A small binder has to pay for stripping water from a protein surface, and on a site that mixes oily side chains with charges and exposed backbone, each needs a suitable partner. The target here is a bifunctional DNA primase/polymerase from Lactococcus, possibly a single domain of it. All structures and binding effects below are computed, and none has been measured.

Target sequence: MTPKEQALNCINRGFSVIAGYPAGKSERAIIKGSSSGSLDEITVSEWFDEIPNRNIMINLRNSGLICFDLDQHQNGQNGRSVFSRLWNEHSEGEILSTYVEKTPTGNGLHVFFKVPKELFSQPIVRELADGVEIKTHFTPIYPSKRTDGDYIPLND

Starting binder, 84 residues: MSLEEVKEKLKEFIKELIKLFEKYFKEPVERVVSIIIEEKKDKFLVSIGFKAESGYYLPFFQIYKNGKFLKPFPFATKKLFKFD

The two are predicted to dock like this:
């Protein structure tokens, strides 16, 4: 799947798209100009037609999305395990079924949920537990690439 | 703040959280499933499970021992999307 194809898939779902630099070095370095994003198919198509291998990012708050950033720390803390335990405790064992990506370092996950956009008018806690953070501004998605790896969708 | 003070404040705060969730998610909270409080050096980590018709809500927030407090960010357990 090309970056343009994924960008248009996001537009069709009402997700705001940000065009990044090709083969970005870091999340901040892959944004072209503004993190506000666009929902306009013509504008977004032009960005990816100009440079077809741009990285793609989602403006989370303008899309009604949050992204849990689950890291594996070298000191043995595991945000993936912590999140799984909290989910199981609070969801009475329901199987989590949402969009998930593996992050470039290979040890992290991005777990996406829909939320009402009105929630972003409230203060937001960024760190929920050790190794469990919430992203509310923007994040790269598949098929974005970094020098240390790729964003890779997981089946569930 | 002590753990006991946190527990006491949570009794009233949970009512506020339920109203907040019902306001934003436009559905009633049917019950509180569970409450977990983890004490850290300078803060308490609090997570709460709410059951509603559409799924489970998992508000998660921090209460600093110096009294600082931020409203939790609510989310639902609904499946978001697949790219197909």
């Amino acid at each position: 799947m090309t970056p343009k194809e994924q960008a248009l898939n996001c537009i069709n779902r009402g997700f705001s798209v940000i065009a990044g630099y090709p083969a970005g070095k870091s999340e901040r370095a892959i944004i072209k100009g503004s993190s506000s994003g666009s929902l306009d198919e013509i504008t977004v198509s032009e960005w990816f037609d100009e440079i077809p291998n741009r990285n793609i990012m989602i403006n989370l708050r303008n899309s009604g999305l949050i992204c849990f950033d689950l890291d594996q720390h070298q000191n043995g803390q595991n945000g993936r395990s912590v999140f799984s335990r909290l989910w199981n405790e609070h969801s009475e064992g329901e199987i989590l079924s949402t969009y998930v990506e593996k992050t470039p370092t290979g040890n992290g996950l991005h777990v996406f949920f829909k939320v009402p956009k009105e929630l972003f008018s409230q203060p937001i806690v960024r760190e929920l537990a050790d190794g469990v953070e919430i992203k509310t501004h923007f994040t790269p998605i598949y098929p974005s690439k970094r020098t240390d790896g790729d964003y890779i969708p997981l089946n569930d | 703040m002590s753990l006991e003070e946190v527990k006491e404040k949570l009794k009233e705060f949970i009512k506020e959280l339920i109203k907040l969730f019902e306001k934003y998610f436009k559905e009633p909270v049917e019950r509180v499933v569970s409450i977990i409080i983890e004490e850290k050096k300078d803060k308490f980590l609090v997570s709460i499970g709410f059951k509603a018709e559409s799924g489970y809500y998992l508000p998660f927030f921090q209460i600093y021992k110096n009294g600082k407090f931020l409203k939790p960010f609510p989310f639902a357990t609904k499946k978001l999307f697949k790219f197909d």

Each round edits the baseline, the best design so far. Edited residues always belong to the binder, and the partners they touch belong to the target.

## Round 1: positions 58 and 83

Alanine goes in place of Leu58, which rests on the target's His90, and histidine in place of Phe83, which lies against Gln6, Cys10 and Tyr99. The variant scores far below the baseline. No reliable complex emerges. Both edits reduce hydrophobic character in loops, and either could be responsible.

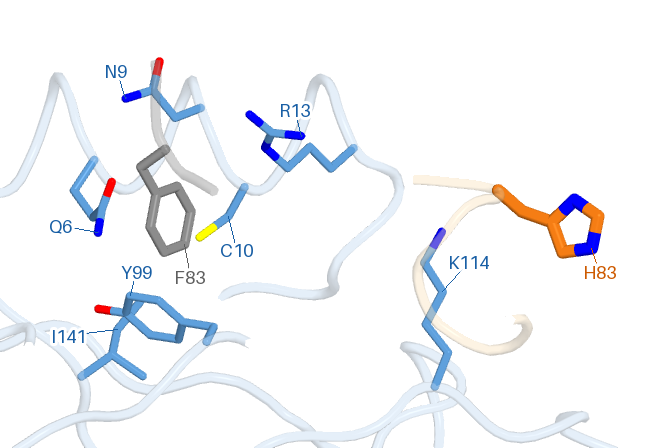
Histidine in place of Phe83, overlaid near Gln6, Cys10 and Tyr99, with the old side chain gray, the new orange and target residues blue. Each close-up shows one of several predicted models, with close polar atoms joined by dashes; the text follows the consensus of the predictions, so the two can differ.

## Round 2: position 62

Lysine goes in place of Gln62, a strand residue that touches the target's Val125 and hydrogen-bonds to the Glu127 backbone. Predicted binding is much weaker, and the binder's placement becomes uncertain. A long, charged side chain probably substitutes poorly for an amide against this backbone.

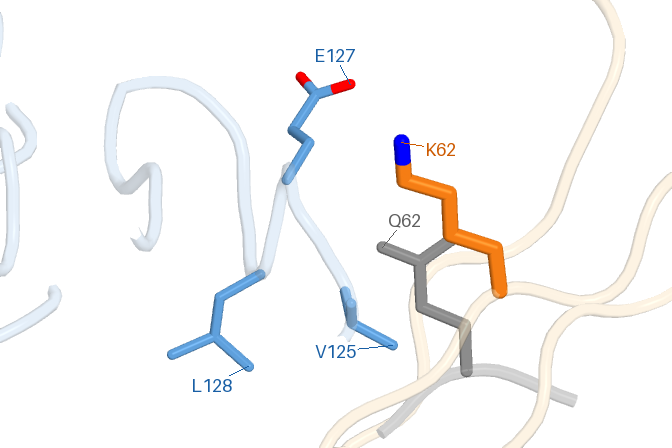
Lysine in place of Gln62, near Val125, Glu127 and Leu128.

## Round 3: positions 24, 34, 80 and 83

This round puts asparagine in place of Tyr24, aspartate in place of Ser34, serine in place of Leu80 and leucine in place of Phe83. Tyr24 meets the target's Glu118, Leu119 and Gln122, and Ser34 hydrogen-bonds to Glu89 and His90. Leu80 touches Thr98, Phe113 and Lys114, while Phe83 sits by Cys10 and Tyr99.

The set is predicted to be very harmful. With no dependable structure and several patches disturbed, the cause cannot be isolated.

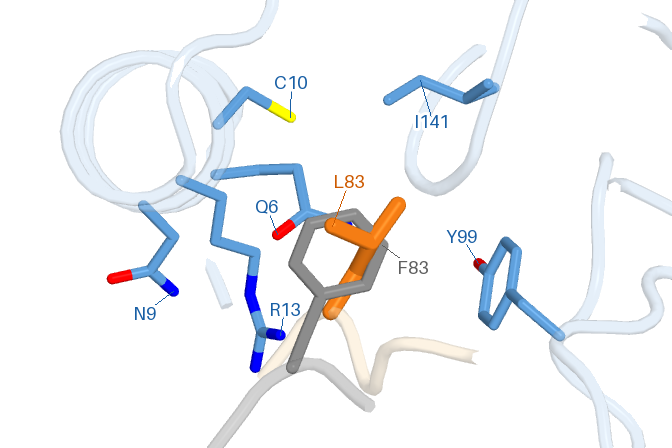
Leucine in place of Phe83, near Gln6, Cys10 and Tyr99.

## Round 4: position 73

Leucine goes in place of Phe73, a loop residue lying on the target's Leu119, Phe120 and Ile124. The modelled interaction gets much weaker, and no convincing arrangement is found. Leucine is also hydrophobic, so this patch may need the ring's flat shape.

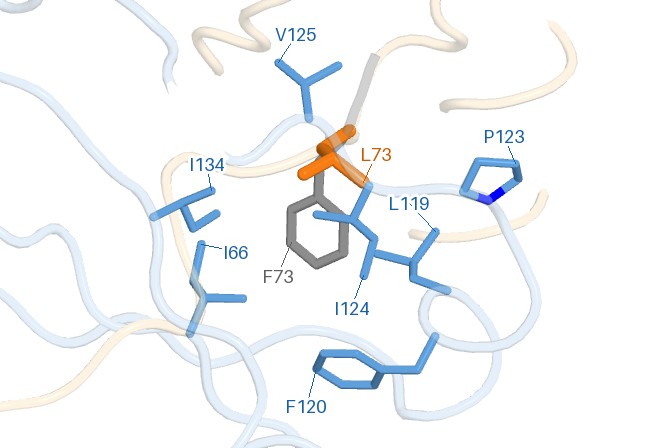
Leucine in place of Phe73, overlaid near Leu119, Phe120 and Ile124.

## Round 5: position 34

Histidine goes in place of Ser34, whose hydrogen bonds from the first strand reach the target's His90 and the Glu89 backbone. This scores far below the baseline, without a trustworthy docking. The ring is probably too bulky for so close an approach.

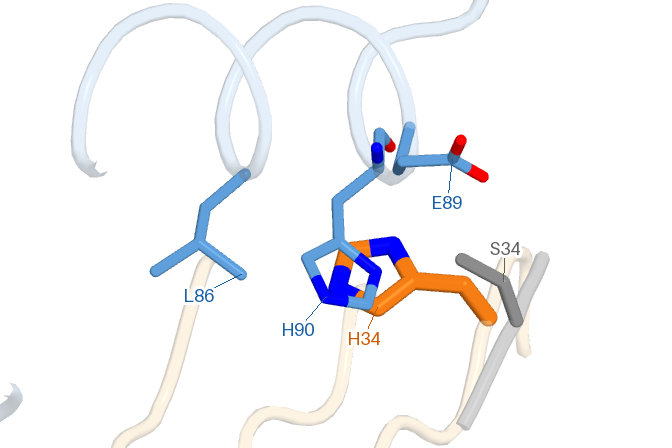
Histidine in place of Ser34, overlaid near Glu89 and His90.

## Round 6: position 81

Serine goes in place of Phe81, in the binder's tail, where the ring contacts the target's Phe15, Leu65, Tyr99 and Phe112. Predicted binding is stronger, and this becomes the baseline.

Ser81 makes a backbone hydrogen bond to Arg13. Elsewhere, the binder's Ile36, Leu45 and Phe60 gain contact with the target's Leu86, Glu127 and Val125, respectively. Removing the ring may let the tail and sheet settle better together.

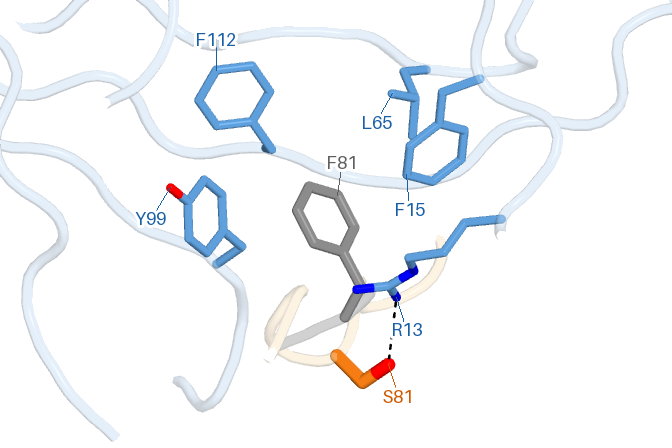
Serine in place of Phe81, near Arg13, Phe15, Tyr99 and Phe112.

## Round 7: positions 38, 40, 61 and 73

The edits are aspartate in place of Glu38, valine in place of Lys40, tyrosine in place of Phe61 and tryptophan in place of Phe73. Glu38 touches the target's Ala129 near the like-charged Asp130, with which Lys40 pairs. Phe61 grazes Val125, and Phe73 now rests on Gln122.

The modelled interaction gets weaker. Asp38 forms a salt bridge with Arg85, but Val40 and Tyr61 hold no lasting contact, and Trp73 only brushes its patch. The losses apparently outweigh the new bridge.

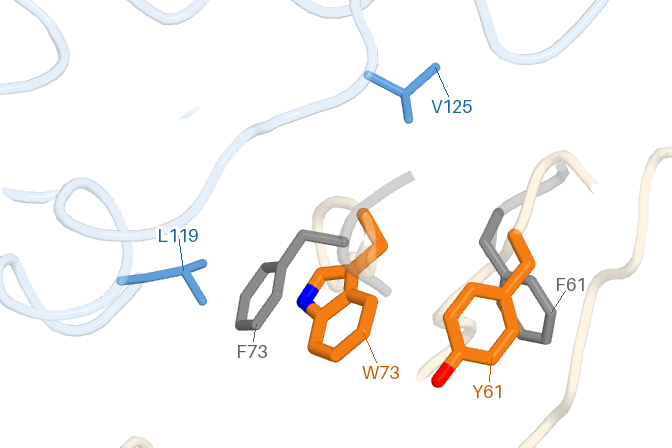
Tryptophan in place of Phe73 and tyrosine in place of Phe61, with Leu119 and Val125.

## Round 8: positions 45, 49, 73 and 81

Methionine goes in place of Leu45, histidine in place of Gly49, leucine in place of Phe73 and tyrosine in place of Ser81. The old residues meet, in order, the target's Glu127 to Ala129, His90, Gln122 and Arg13.

The variant scores far below the baseline and cannot be placed reliably. Leu73 is a suspect after round 4, though the others may contribute.

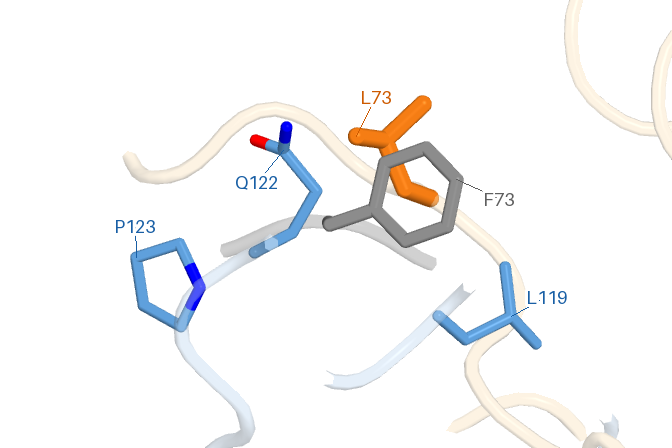
Leucine in place of Phe73, overlaid near Leu119, Gln122 and Pro123.

## Round 9: positions 79 and 84

Asparagine goes in place of Lys79, which touches the target's Trp87 and Thr98 and forms a salt bridge with Glu94. Tyrosine goes in place of Asp84, which has no regular partner.

Together they are predicted to be harmful. Tyr84 reaches Met1, Gln6 and Asn9, but Asn79 only skims the surface, and the lost bridge may matter more.

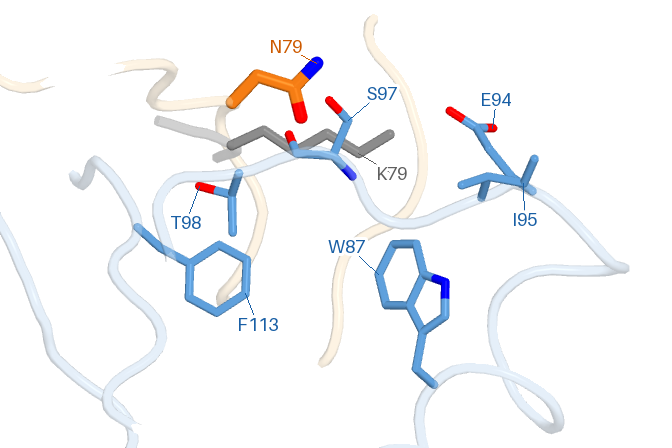
Asparagine in place of Lys79, near Trp87, Glu94 and Thr98.

## Round 10: position 34

Lysine goes in place of Ser34, the hydrogen-bond partner of the target's Glu89 and His90. Predicted binding is weaker. Lys34 forms a salt bridge with Glu89 and a backbone hydrogen bond to His90, yet the binder's Ile36 and Leu45 lose contacts. As with histidine, extra size probably unsettles the sheet's fit.

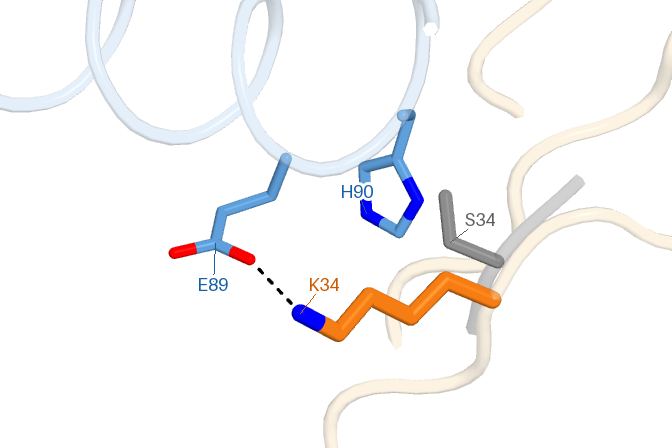
Lysine in place of Ser34, near Glu89 and His90.

## Round 11: positions 58 and 81

Serine goes in place of Leu58, which rests on the target's His90, and glycine in place of Ser81, whose backbone bonds to Arg13. The modelled interaction gets far weaker, leaving no credible complex. Shrinking position 58 echoes round 1, but glycine could also loosen the tail.

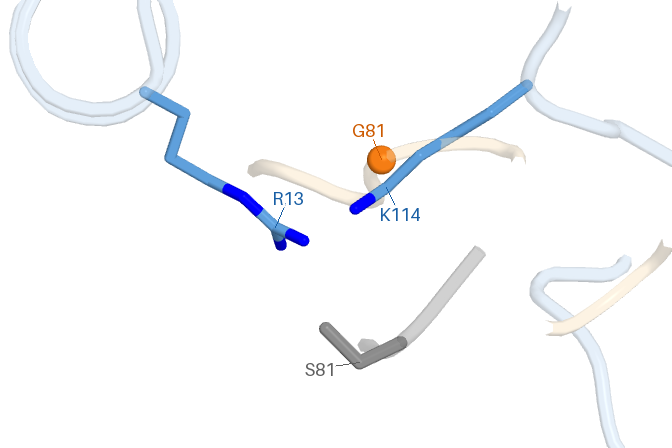
Glycine in place of Ser81, overlaid near Arg13 and Lys114.

## Round 12: position 79

Asparagine goes in place of Lys79 alone, at its contact with the target's Trp87, Glu94 and Thr98. This scores below the baseline. Asn79 hydrogen-bonds to Ser97, which seemingly does not repay the lost salt bridge and packing.

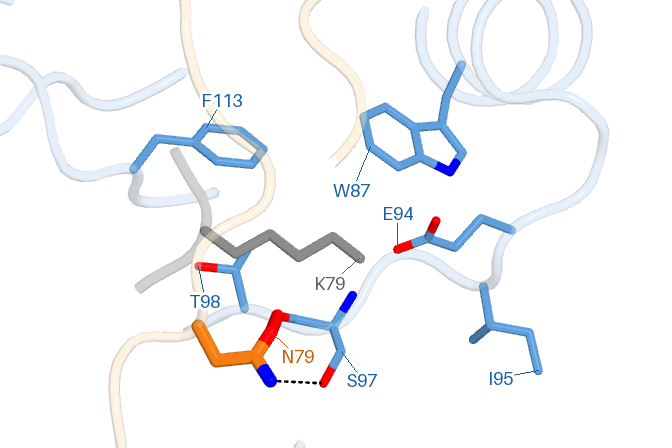
Asparagine in place of Lys79, near Glu94, Ser97 and Thr98.

## Round 13: positions 58, 62, 76 and 82

This round puts methionine in place of Leu58, asparagine in place of Gln62, valine in place of Ala76 and glutamine in place of Lys82. Leu58 touches the target's His90, and Gln62 meets Val125 and Glu127. Ala76 grazes Lys114 and Val115, while Lys82 contacts Arg13 and Asp156.

The combination is predicted to be helpful, and all four edits carry forward. Met58 reaches Leu128 as well as His90, and Asn62 stays on Val125, while Val76 and Gln82 touch little. Methionine's reach is a plausible benefit, but it is not tested separately.

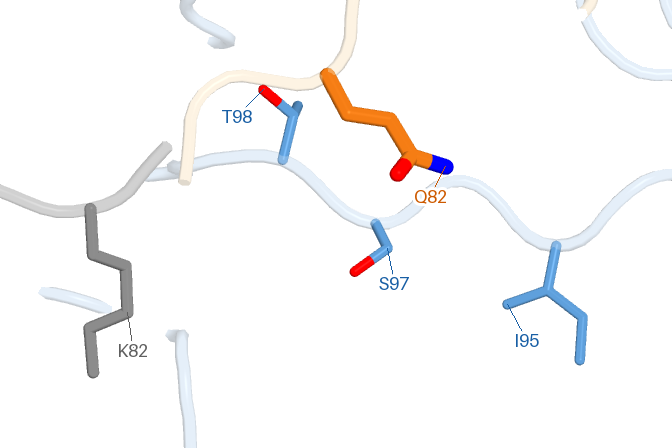
Glutamine in place of Lys82, near Ile95, Ser97 and Thr98.

## Round 14: positions 47 and 82

Isoleucine goes in place of Ser47, which hydrogen-bonds to the target's His90, and arginine in place of Gln82, which brushes Thr98. Predicted binding is weaker.

Ile47 touches Leu86 and His90, and Arg82 reaches Arg13, Tyr99 and Asp156. Losing serine's hydroxyl, or the binder's salt bridge from Lys40 to the target's Asp130, may offset these gains.

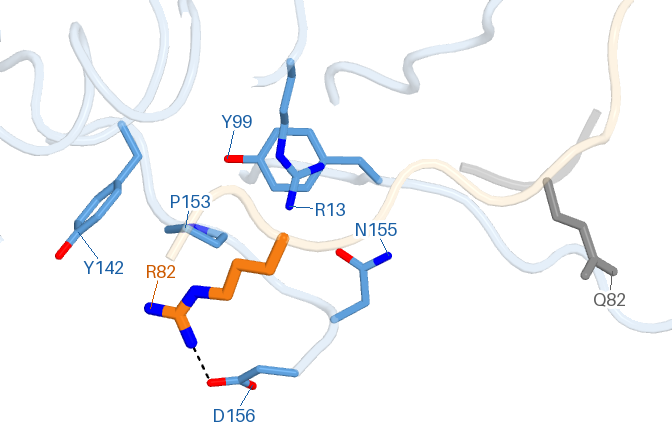
Arginine in place of Gln82, near Arg13, Tyr99 and Asp156.

## Round 15: positions 45 and 60

Phenylalanine goes in place of Leu45, which touches the target's Glu127 and Ala129. Leucine goes in place of Phe60, which lies among Ile66, Phe68, Val125, Leu128 and Ile134. The modelled interaction gets stronger, and both edits join the baseline.

Phe45 covers Leu86, Leu128 and Ala129, while Leu60 keeps Phe68 and Leu128. The binder's Glu38 also pairs with the target's Arg85. Moving bulk between strands may suit this hydrophobic surface, though neither edit can be credited alone.

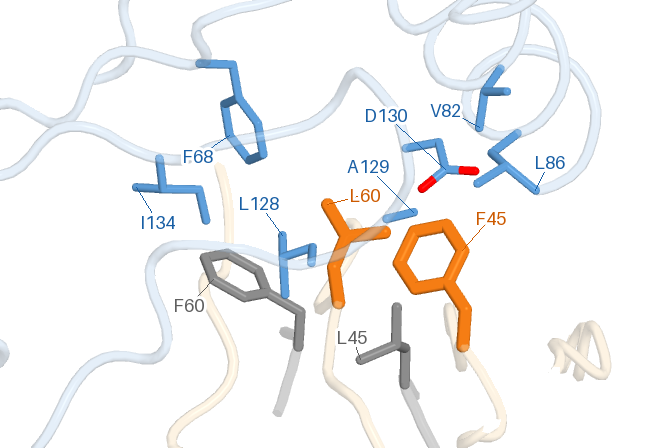
Leucine in place of Phe60 and phenylalanine in place of Leu45, near Phe68, Leu86 and Leu128.

## Round 16: position 49

Tyrosine goes in place of Gly49, whose backbone hydrogen-bonds to the target's His90. The edit is predicted to be severely harmful. The binder shifts, Tyr49 finds no stable partner, and the binder's Arg31 and Val33 leave the target's Glu92. There is probably no room for a ring here.

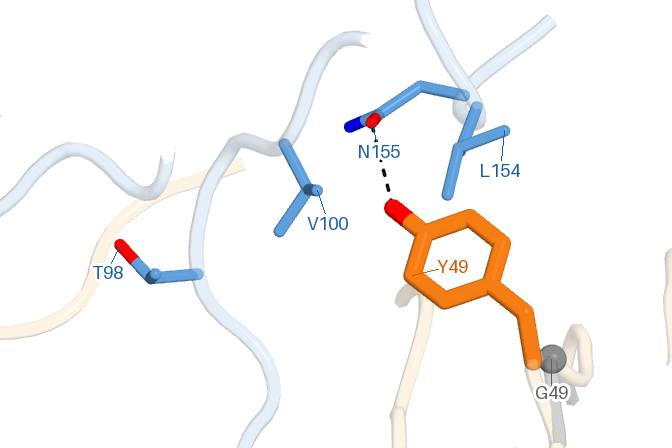
Tyrosine in place of Gly49, with Thr98, Val100, Leu154 and Asn155.

## Round 17: position 60

Tyrosine goes in place of Leu60, which sits against the target's Phe68 and Leu128. The variant scores far below the baseline. Tyr60 adds Val125 and Ile134, but the binder's Ile36, Lys43 and Phe45 lose contacts. Phenylalanine fits here in earlier baselines, so the likely trouble is a buried hydroxyl or crowding now that Phe45 is present.

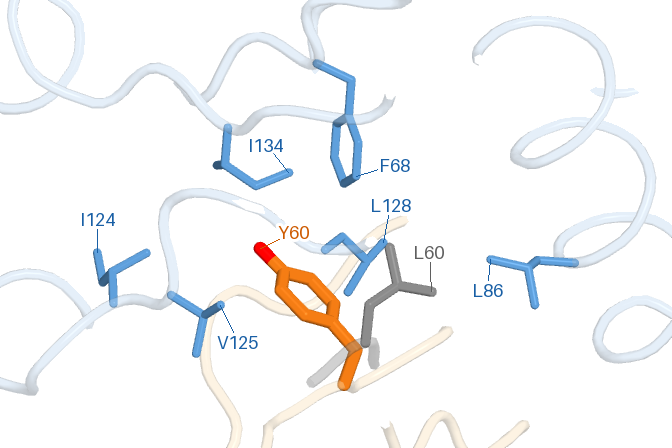
Tyrosine in place of Leu60, near Phe68, Val125, Leu128 and Ile134.

## Round 18: positions 38, 58, 62 and 84

Lysine goes in place of Glu38, valine in place of both Met58 and Asn62, and isoleucine in place of Asp84. Glu38 and Asp84 pair with the target's Arg85 and Arg13, respectively. Met58 now touches its Phe83, Leu86, Trp87 and His90, and Asn62 bonds to the backbone of Glu127 and Leu128.

Predicted binding is much weaker. Lys38 faces a like charge, Val58 keeps only Trp87 and His90, Val62 disengages, and Ile84 gives up the salt bridge while touching Met1 and Gln6. Any of these could contribute.

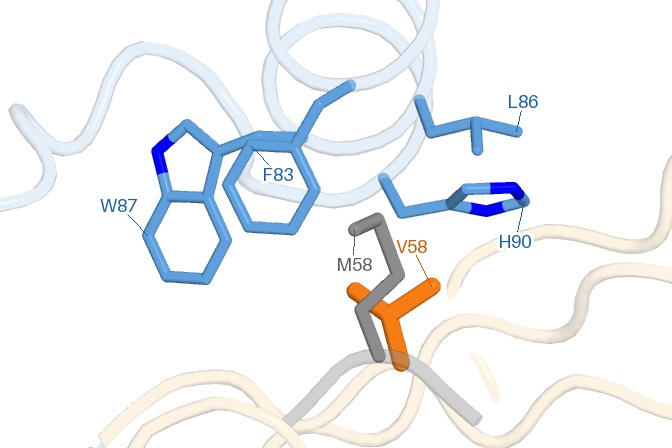
Valine in place of Met58, near the target's Phe83, Leu86, Trp87 and His90.

## Round 19: position 79

Asparagine goes in place of Lys79, which in this baseline only grazes the target's Ser97, Thr98 and Lys114. The edit is predicted to be harmless, scoring about level, and is not kept. Asn79 brushes Lys114, and the binder's Lys78 pairs with the target's Glu94. Unlike in round 12, Lys79 has no salt bridge to lose, which probably explains the difference.

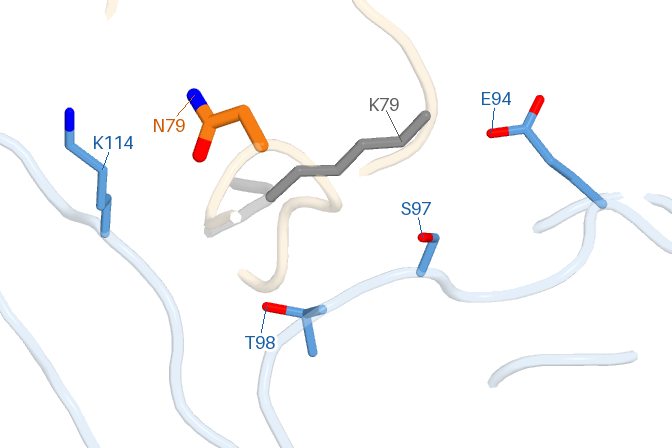
Asparagine in place of Lys79, near Glu94, Ser97, Thr98 and Lys114.

## What the target wants

The best design comes from round 15 and scores far above the start, with a confidently modelled interface. It carries Phe45, Met58, Leu60, Asn62, Val76, Ser81 and Gln82.

Final binder: MSLEEVKEKLKEFIKELIKLFEKYFKEPVERVVSIIIEEKKDKFFVSIGFKAESGYYMPLFNIYKNGKFLKPFPFVTKKLSQFD

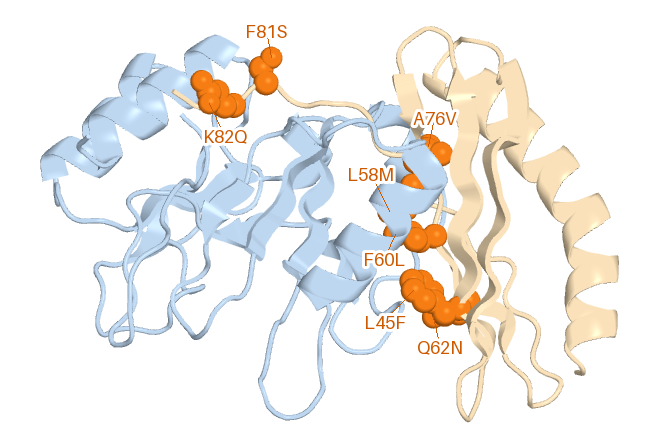
The final complex, with the target pale blue, the binder pale orange and side chains differing from the start as orange spheres.

The predictions favor small residues where the binder's sheet meets the target's His90: Ser34, Ser47 and Gly49. Beside them, hydrophobic Ile36, Phe45, Met58 and Leu60 cover the target's Phe68, Leu86, Trp87 and Leu128, and an amide at binder position 62 meets exposed backbone. The binder's Arg31, Glu38 and Asp84 complement the target's Glu92, Arg85 and Arg13.

Phenylalanine is favored at binder position 73, against the target's Leu119 and Ile124. In the tail, serine is preferred to phenylalanine at 81, with Leu80 and Phe83 covering the target's Phe15 and Tyr99.

The predictions argue against bulk at binder positions 34 and 49, tyrosine at 60, lysine at 62 and leucine at 73. Combined edits also cast doubt on shrinking 58 or reversing the charge at 38. An added contact is worth little if it unseats its neighbours.